Worked Problems in Nanobody Design Against a Cysteine Hydrolase

The target is a cysteine hydrolase from Actinomycetota, and the sequence shown may be one domain of it.

Target, numbered sequentially from 1: MSGWTMAGRPALLIVHMQNSVIKTPSPLEVLGHGRAAHEEGVIDAIVRLVAAFRDKDLPVLYSVTYTAPDVRWPAYGGFWQTSRQITVNRMGTWDVEVIEELKPDPEEPIFCNWPFNPFEGTGLHEHMQEDGVDTVVLTGVATGMSVGTAAWALAERFYNLIIPSNAITDADSEVHRVVLGQVLPAIALITTTEDVIKHL

Starting nanobody, numbered the same way: QVQLVESGGGLVQAGGSLRLSCAASGITFSTRNTGWYRQAPGKERELVAGIYASDGSTYYADSVKGRFTISRDNAKNTVYLQMNSLKPEDTAVYYCAAVPRPGSGSLYWGQGTQVTVSS

Structure prediction before any mutation:
Amino acid sequence: MSGWTMAGRPALLIVHMQNSVIKTPSPLEVLGHGRAAHEEGVIDAIVRLVAAFRDKDLPVLYSVTYTAPDVRWPAYGGFWQTSRQITVNRMGTWDVEVIEELKPDPEEPIFCNWPFNPFEGTGLHEHMQEDGVDTVVLTGVATGMSVGTAAWALAERFYNLIIPSNAITDADSEVHRVVLGQVLPAIALITTTEDVIKHL
Amino acid sequence: QVQLVESGGGLVQAGGSLRLSCAASGITFSTRNTGWYRQAPGKERELVAGIYASDGSTYYADSVKGRFTISRDNAKNTVYLQMNSLKPEDTAVYYCAAVPRPGSGSLYWGQGTQVTVSS
């Protein structure tokens, strides 16, 4: 028996589980996030969460990142330097499609953001408010990048936040361990995919 | 401080072969994922091949699979791209790339080496 109960209406948020990041071969494969997701069973964990949320008629929400046209590139940081040199994640391409294993149902929304924060320039907050969402189960890649950003953005909006530890990852195992173990517990319940399913 | 230096490019007839080399200083290929990208004039820089640091497993773009082979020599801190059965559409500047830290979103790049395949 776990020591917690589901607080209100949960939604599943799946962050950046898109072809360019996850598939082999893919443009961003060398960064390692997709390999980590495959090896650590993150994809299978999210597949189980999707099935469980759909079975209960609960919201399943997707975020994908795309490279916005006319970007004003920051001067510093390797992510920006790389992004201006590799044209990936163009809207409407295979790069930004959610992986087949997690294929959205036609009525499940996809929020397209740039570059990290699922709320940035999207209707995600308004959608969740209109749907009465109280709690977000956060999944995807990468723990130190878009997942971590999404977690703080959810906290800033006062959502109850649950993170199934086996449904997020980062290519950098140390970043993943520290952020998940020492940072995110301040704003989230850290649990497992199985524990979430048991409390739906 | 990280330097990646590509070499081995040149002009070759269709059907021929070239071997590209990427030598590194300030970064160790045995502990860093690395890869080759290419960029033709007016086109996007695209993945060609990569090699994982952890177990040396490799992956390739579909357009080069079966023709190109990536390999690594840890003693020389060098990554290679063996290019066989070259086609005019393989004409591009080839760039060596390395990830300084897994998951950082960053790639270090070399200056590139020109490969030109004539028909």

The structures and binding outcomes below are all computed by structure prediction; none has been measured in a laboratory.

1. The starting nanobody is the first running best. Its Y59, in CDR2, packs against E29 and V30 on a target helix, and its side chain hydrogen-bonds to the backbone of V30. Give a verdict on Y59L: tighter, looser, or same binding? Prediction: Same. The running best stays as it is. L59 still rests on E29 but loses the hydrogen bond. Nearby, the binder's L47 reaches V30 and Y52 bonds to the backbone of E29, while L107 loses V30. These small gains and losses plausibly cancel.

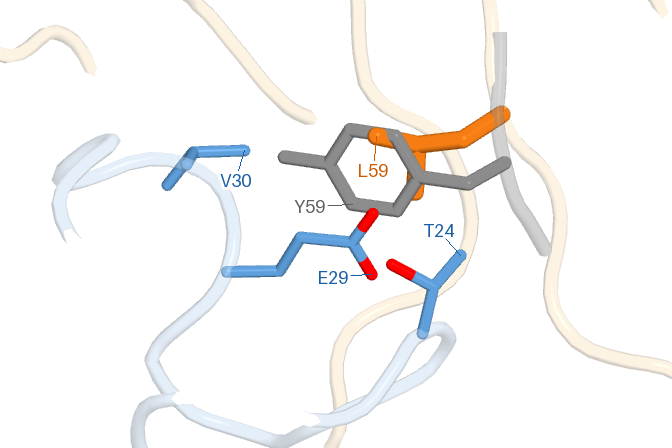
Close-up of Y59L, with the old side chain in gray, the new one in orange and the target's T24, E29 and V30 in blue. Dashes in these pictures mark polar contacts in a single prediction; the text counts only contacts that most of the models share.

2. In CDR3 of the running best, G103 has no side chain and meets the target through a hydrogen bond between its backbone and that of L31. Does G103S weaken binding? Prediction: No, it strengthens it, and the variant becomes the running best. S103 now packs against the target's V175. In the framework, R45 gains a hydrogen bond to the target's Q85 as W109 loses its own, and Y37 touches V30. A likely reason is that serine offers a small side chain where glycine offers none.

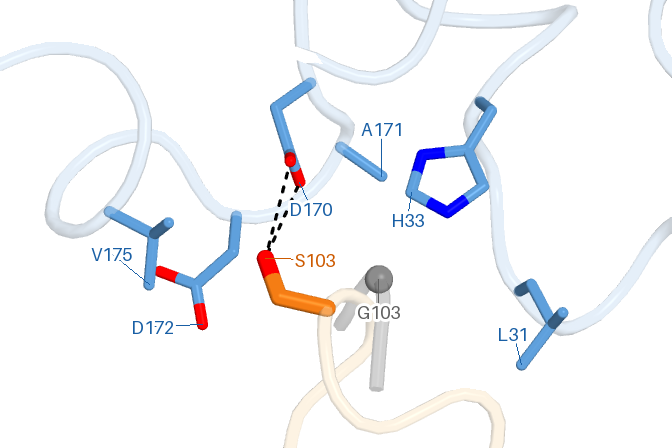
Close-up of G103S beside the target's L31, H33, D170, A171, D172 and V175.

3. Y52, in CDR2, hydrogen-bonds to the target's E29 and packs against both E29 and R35. Could you give a verdict on Y52P: a help, a hindrance, or neither for binding the target? Prediction: A hindrance, and a large one; the running best stands. P52 touches only R35. The damage spreads to its neighbors: D55 loses its salt bridge with R35, S57 its hydrogen bond to R35, and Y59 its bond to the backbone of V30. W109 regains a bond to Q85. Proline cannot replace tyrosine's hydroxyl or ring, and its rigidity may also disturb the loop.

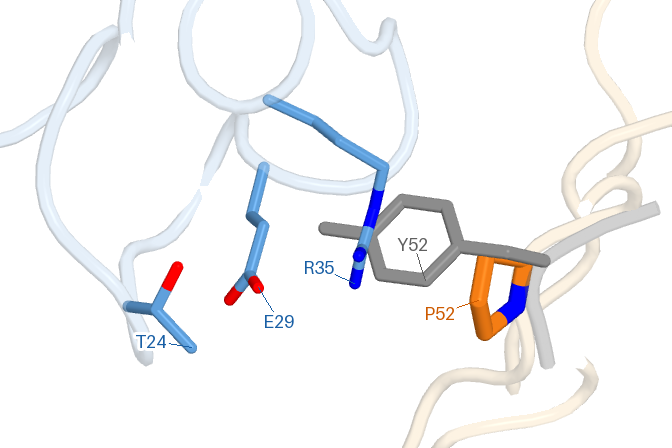
Close-up of Y52P beside the target's T24, E29 and R35.

4. L107, near the end of CDR3, packs against the target's V30 and T82, and its backbone hydrogen-bonds to T82. Can L107V be regarded as beneficial for engagement of the target? Prediction: No, it is detrimental, and the running best is unchanged. V107 keeps both the backbone bond and the contact with T82 but no longer reaches V30. Valine is shorter than leucine, which probably explains the lost contact.

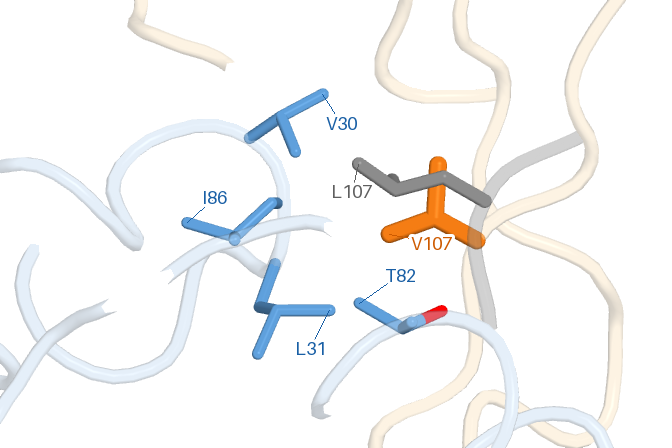
Close-up of L107V beside the target's V30, L31, T82 and I86.

5. P100, in CDR3, has no lasting contact with the target. Give a verdict on P100A: tighter, looser, or same binding? Prediction: Tighter, and the variant becomes the running best. A100 makes no lasting contact either, so any effect is indirect. The backbone of P102 gains a hydrogen bond to the target's H33, and L47 gains S26. Against that, R101 loses its salt bridge with D172, V99 loses L31, and Y37 loses V30. Alanine is less rigid than proline and may let the loop settle differently, but the contacts don't clearly account for the gain.

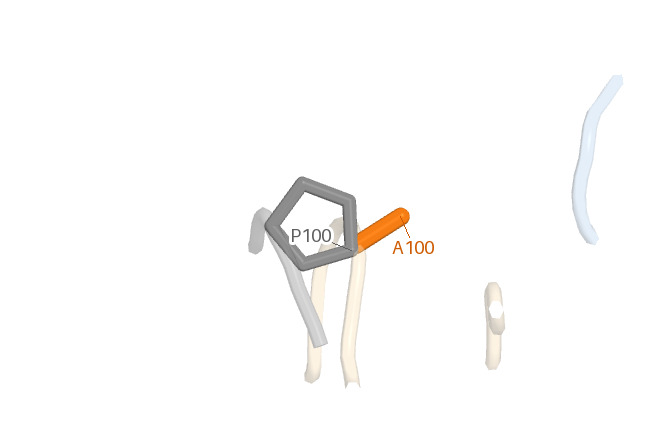
Close-up of P100A, where no target residue is close enough to be drawn.

6. P102, in CDR3, packs against the target's D172, and its backbone hydrogen-bonds to H33. Does P102R weaken binding? Prediction: Yes, it does, by a large margin, so the running best stays. The backbone of R102 now bonds to D172 instead of H33. Next to it, S103 loses both its hydrogen bond to D170 and its contact with V175; L47 also leaves S26, while Y37 gains V30. The placement of a positive charge near an acidic residue evidently isn't enough here, perhaps because so large a side chain displaces the loop.

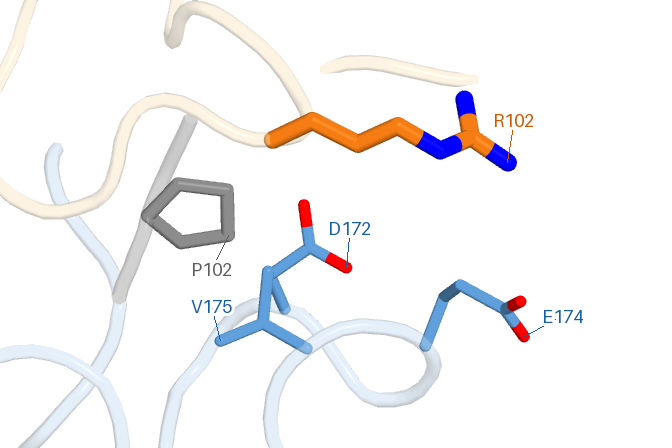
Close-up of P102R beside the target's D172, E174 and V175, with the old binder laid onto the new pose.

7. Two CDR3 serines change together. S103 hydrogen-bonds to the target's D170 and packs against V175; S106 packs against G78, and its side chain bonds to the backbone of F79. Could S103T + S106T be a help, a hindrance, or neither for binding the target? Prediction: A help, and the variant becomes the running best. T103 keeps its hydrogen bond and now packs against G144, M145, D170 and V175. T106 keeps the contacts S106 had. Threonine's extra methyl group plausibly fills space at 103, though the two swaps are never separated, so the credit is shared.

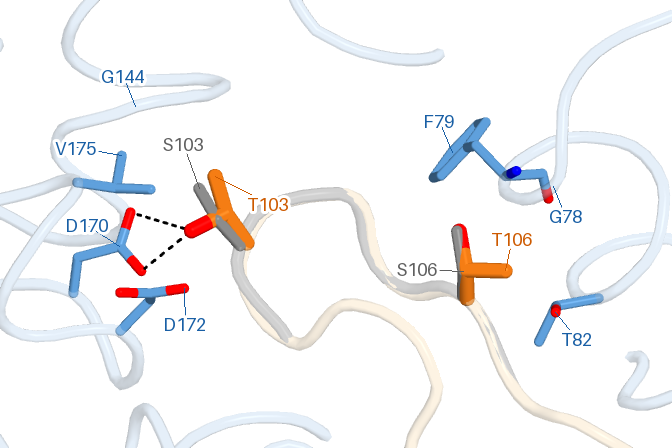
Close-up of S103T and S106T beside the target's G78, F79, T82, G144, D170, D172 and V175.

8. L107 still packs against the target's V30 and T82, with its backbone bonded to T82. Can L107R be regarded as beneficial for engagement of the target? Prediction: No, it is highly detrimental, and the running best stays. The model can't settle on a reliable placement for this complex, so no new contacts can be read. The likely problem is a long, charged side chain where a greasy one had met V30.

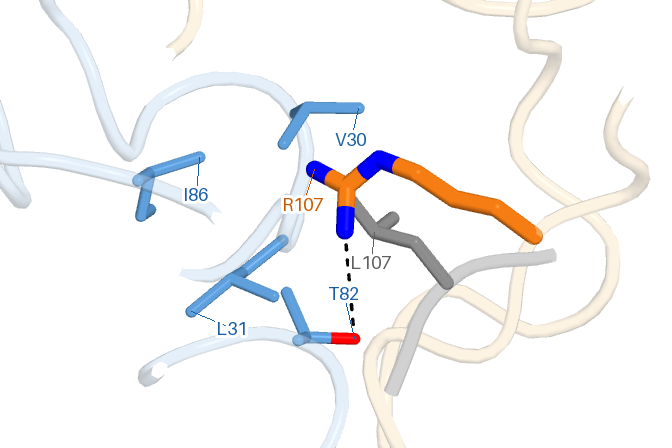
Close-up of L107R beside the target's V30, L31, T82 and I86.

9. T103 of the running best packs against the target's G144, M145, D170 and V175 and hydrogen-bonds to D170. Give a verdict on T103R: tighter, looser, or same binding? Prediction: Looser, by a wide margin; the running best is kept. R103 touches only V175, and the bond to D170 is gone. Elsewhere, L47 loses S26 and Y37 gains V30. Arginine is probably too bulky for the space that threonine fills, and the nearby acid D170 doesn't rescue it.

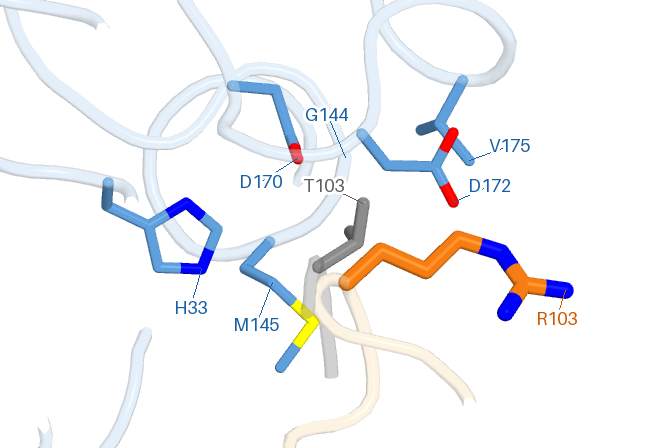
Close-up of T103R beside the target's H33, G144, M145, D170, D172 and V175.

10. Y59 packs against the target's E29, and its side chain bonds to the backbone of V30. Does Y59D weaken binding? Prediction: Yes, it does, and the running best holds. D59 remains against E29 but loses the bond to V30. Around it, L47 trades S26 for E29 and V30, Y52 trades its packing on E29 for a bond to that residue's backbone, and L107 loses V30. The likely fault is the meeting of two negative charges, D59 and E29.

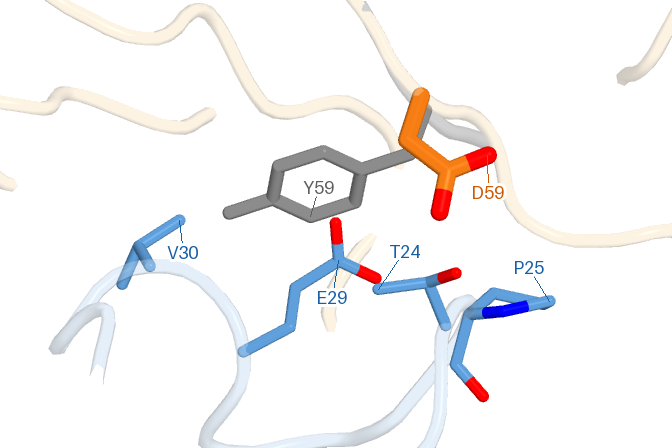
Close-up of Y59D beside the target's T24, P25, E29 and V30.

11. Two swaps come together. Y52 hydrogen-bonds to the target's E29 and packs against E29 and R35; T103 bonds to D170 and packs against G144, M145, D170 and V175. Is Y52R + T103I a help, a hindrance, or neither for binding the target? Prediction: A hindrance, and a large one; the running best stays. R52 forms a salt bridge with E29 and a hydrogen bond to T24 but sits near the like-charged R35. I103 keeps G144, M145 and V175 but loses D170. Y59 gains T24, P102 gains A171, and L47 loses S26. Charge repulsion and the lost polar bond may both contribute; the pair can't be untangled.

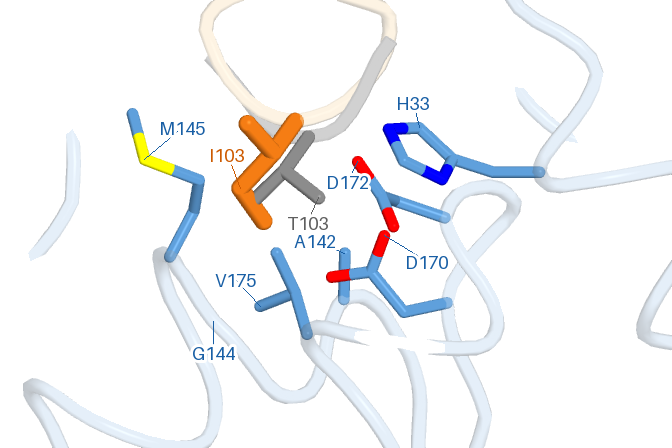
Close-up of T103I beside the target's H33, A142, G144, M145, D170, D172 and V175.

12. N33, in CDR1, packs against the target's V30 and its side chain bonds to that residue's backbone; L107 packs against V30 and T82, with a backbone bond to T82. Can N33S + L107F be regarded as beneficial for engagement of the target? Prediction: No, it is highly detrimental, and the running best stays. S33 only grazes V30, without the bond. F107 touches V30, L31, T82 and I86 but loses its backbone bond. Y59 gains V30 and L47 loses S26. The lost hydrogen bonds may outweigh the added greasy contact, though neither swap can be blamed alone.

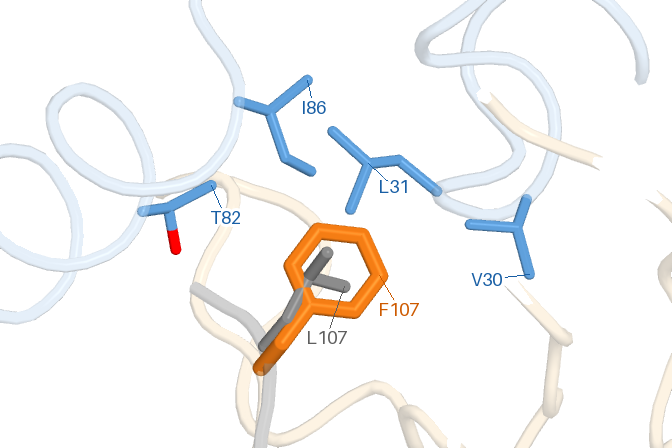
Close-up of L107F beside the target's V30, L31, T82 and I86.

13. L107 is again the site, with its packing on the target's V30 and T82 and its backbone bond to T82. Give a verdict on L107K: tighter, looser, or same binding? Prediction: Looser, by a wide margin; the running best is unchanged. The modelled placement is too uncertain to show what K107 touches. A positive charge probably suits this partly greasy spot poorly.

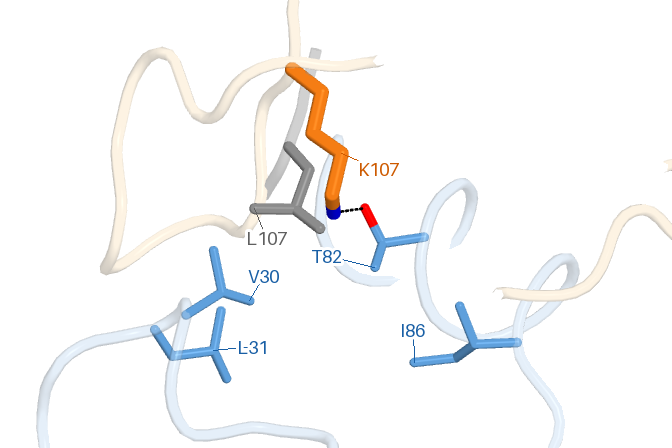
Close-up of L107K beside the target's V30, L31, T82 and I86.

14. T34, in CDR1, makes only a marginal contact with the target's V30, while the backbone of P102 bonds to H33. Does T34I + P102E weaken binding? Prediction: Yes, it does, and severely; the running best stays. I34 remains marginal. E102 keeps the bond to H33 and packs against A171, but lies close to D172. Repulsion between those two acids is a likely cause, though T34I isn't tested separately.

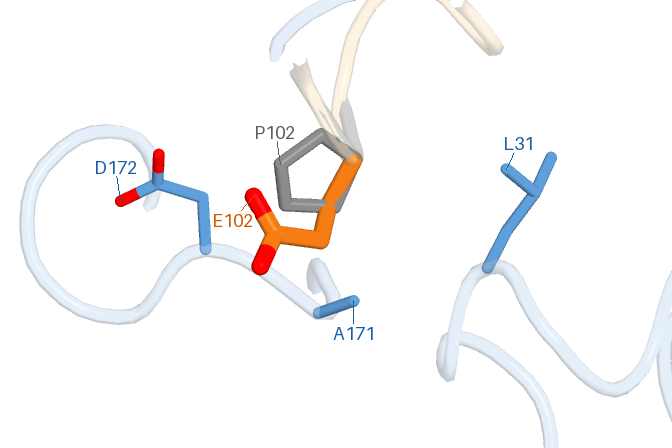
Close-up of P102E beside the target's L31, A171 and D172.

15. G105, in CDR3, hydrogen-bonds to the target's T82 through its backbone. Is G105L a help, a hindrance, or neither for binding the target? Prediction: A hindrance, so the running best remains. L105 keeps that bond and adds packing on L31 and F79; S104 gains a backbone-to-backbone bond with F79, and Y37 gains V30. However, L107 loses its backbone bond to T82, and L47 loses S26. The bulk of leucine may shift the loop at its neighbors' expense.

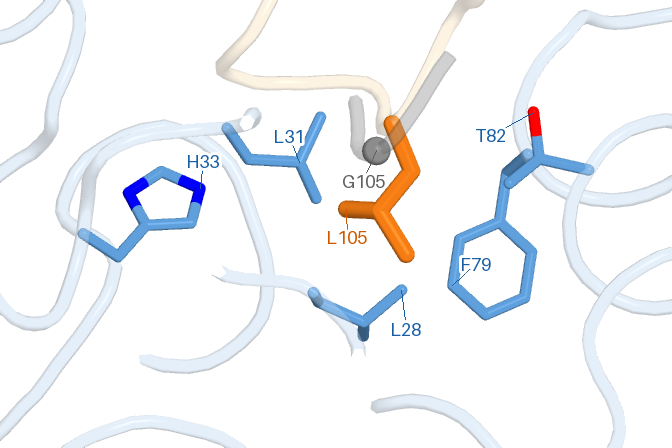
Close-up of G105L beside the target's L28, L31, H33, F79 and T82.

16. L107 packs against the target's V30 and T82 and holds T82 through its backbone. Can L107S be regarded as beneficial for engagement of the target? Prediction: No, it is highly detrimental, and the running best stays. S107 keeps the backbone bond but loses the packing on both residues. Serine is small and polar, so it likely can't supply leucine's greasy contact.

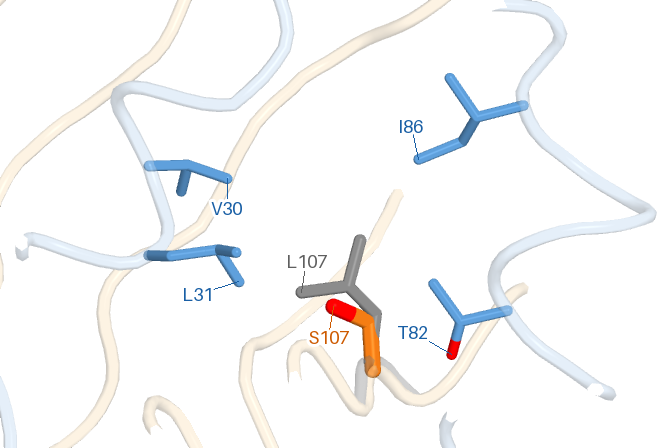
Close-up of L107S beside the target's V30, L31, T82 and I86.

17. Y52 hydrogen-bonds to the target's E29 and packs against E29 and R35. Give a verdict on Y52N: tighter, looser, or same binding? Prediction: Looser, and the running best stays. N52 touches R35 but no longer E29, and L47 loses S26. Asparagine is polar but smaller than tyrosine and has no aromatic ring, which probably explains the shorter reach.

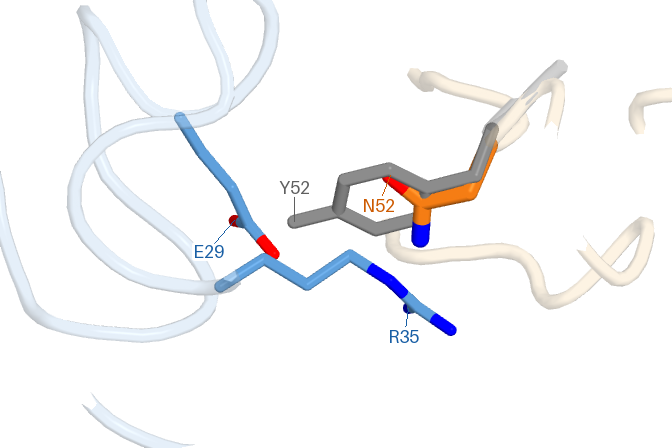
Close-up of Y52N beside the target's E29 and R35.

The overall best is the design from problem 7, which differs from the start by P100A, G103T and S106T. It is predicted to bind far better than the starting nanobody.

Final nanobody: QVQLVESGGGLVQAGGSLRLSCAASGITFSTRNTGWYRQAPGKERELVAGIYASDGSTYYADSVKGRFTISRDNAKNTVYLQMNSLKPEDTAVYYCAAVARPTSGTLYWGQGTQVTVSS

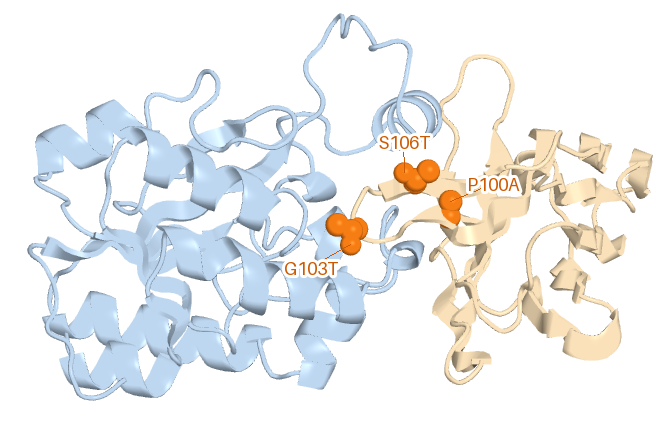
The whole final complex, with the target in pale blue, the binder in pale orange and the side chains that differ from the start as orange spheres.

What this target wants from a binder

The predictions favor a leucine at binder position 107, against the target's V30 and T82. Valine, serine, arginine and lysine all fare worse there; phenylalanine also fails, but only alongside N33S. At 52, they favor tyrosine, which reaches both E29 and R35; proline and asparagine lose ground, and arginine does so in company with T103I. Position 59 accepts tyrosine or leucine about equally but not aspartate, which faces E29.

At 103, a small side chain suits the pocket lined by G144, M145, D170 and V175. Serine improves on glycine, and threonine does better still, though alongside S106T. Arginine is to be avoided, and isoleucine remains uncertain because it was paired with Y52R. Proline is favored at 102: arginine fails, and so does glutamate, tested with T34I. Glycine is favored over leucine at 105, and alanine over proline at 100, for reasons the contacts leave open.

D55 and S57 both engage the target's R35 in the final model and were never varied, so keeping them is a cautious choice rather than a tested lesson. Overall, the predictions favor a greasy contact at V30, polar partners for E29, R35 and D170, and compact residues in CDR3, while new charges and added bulk there are best avoided.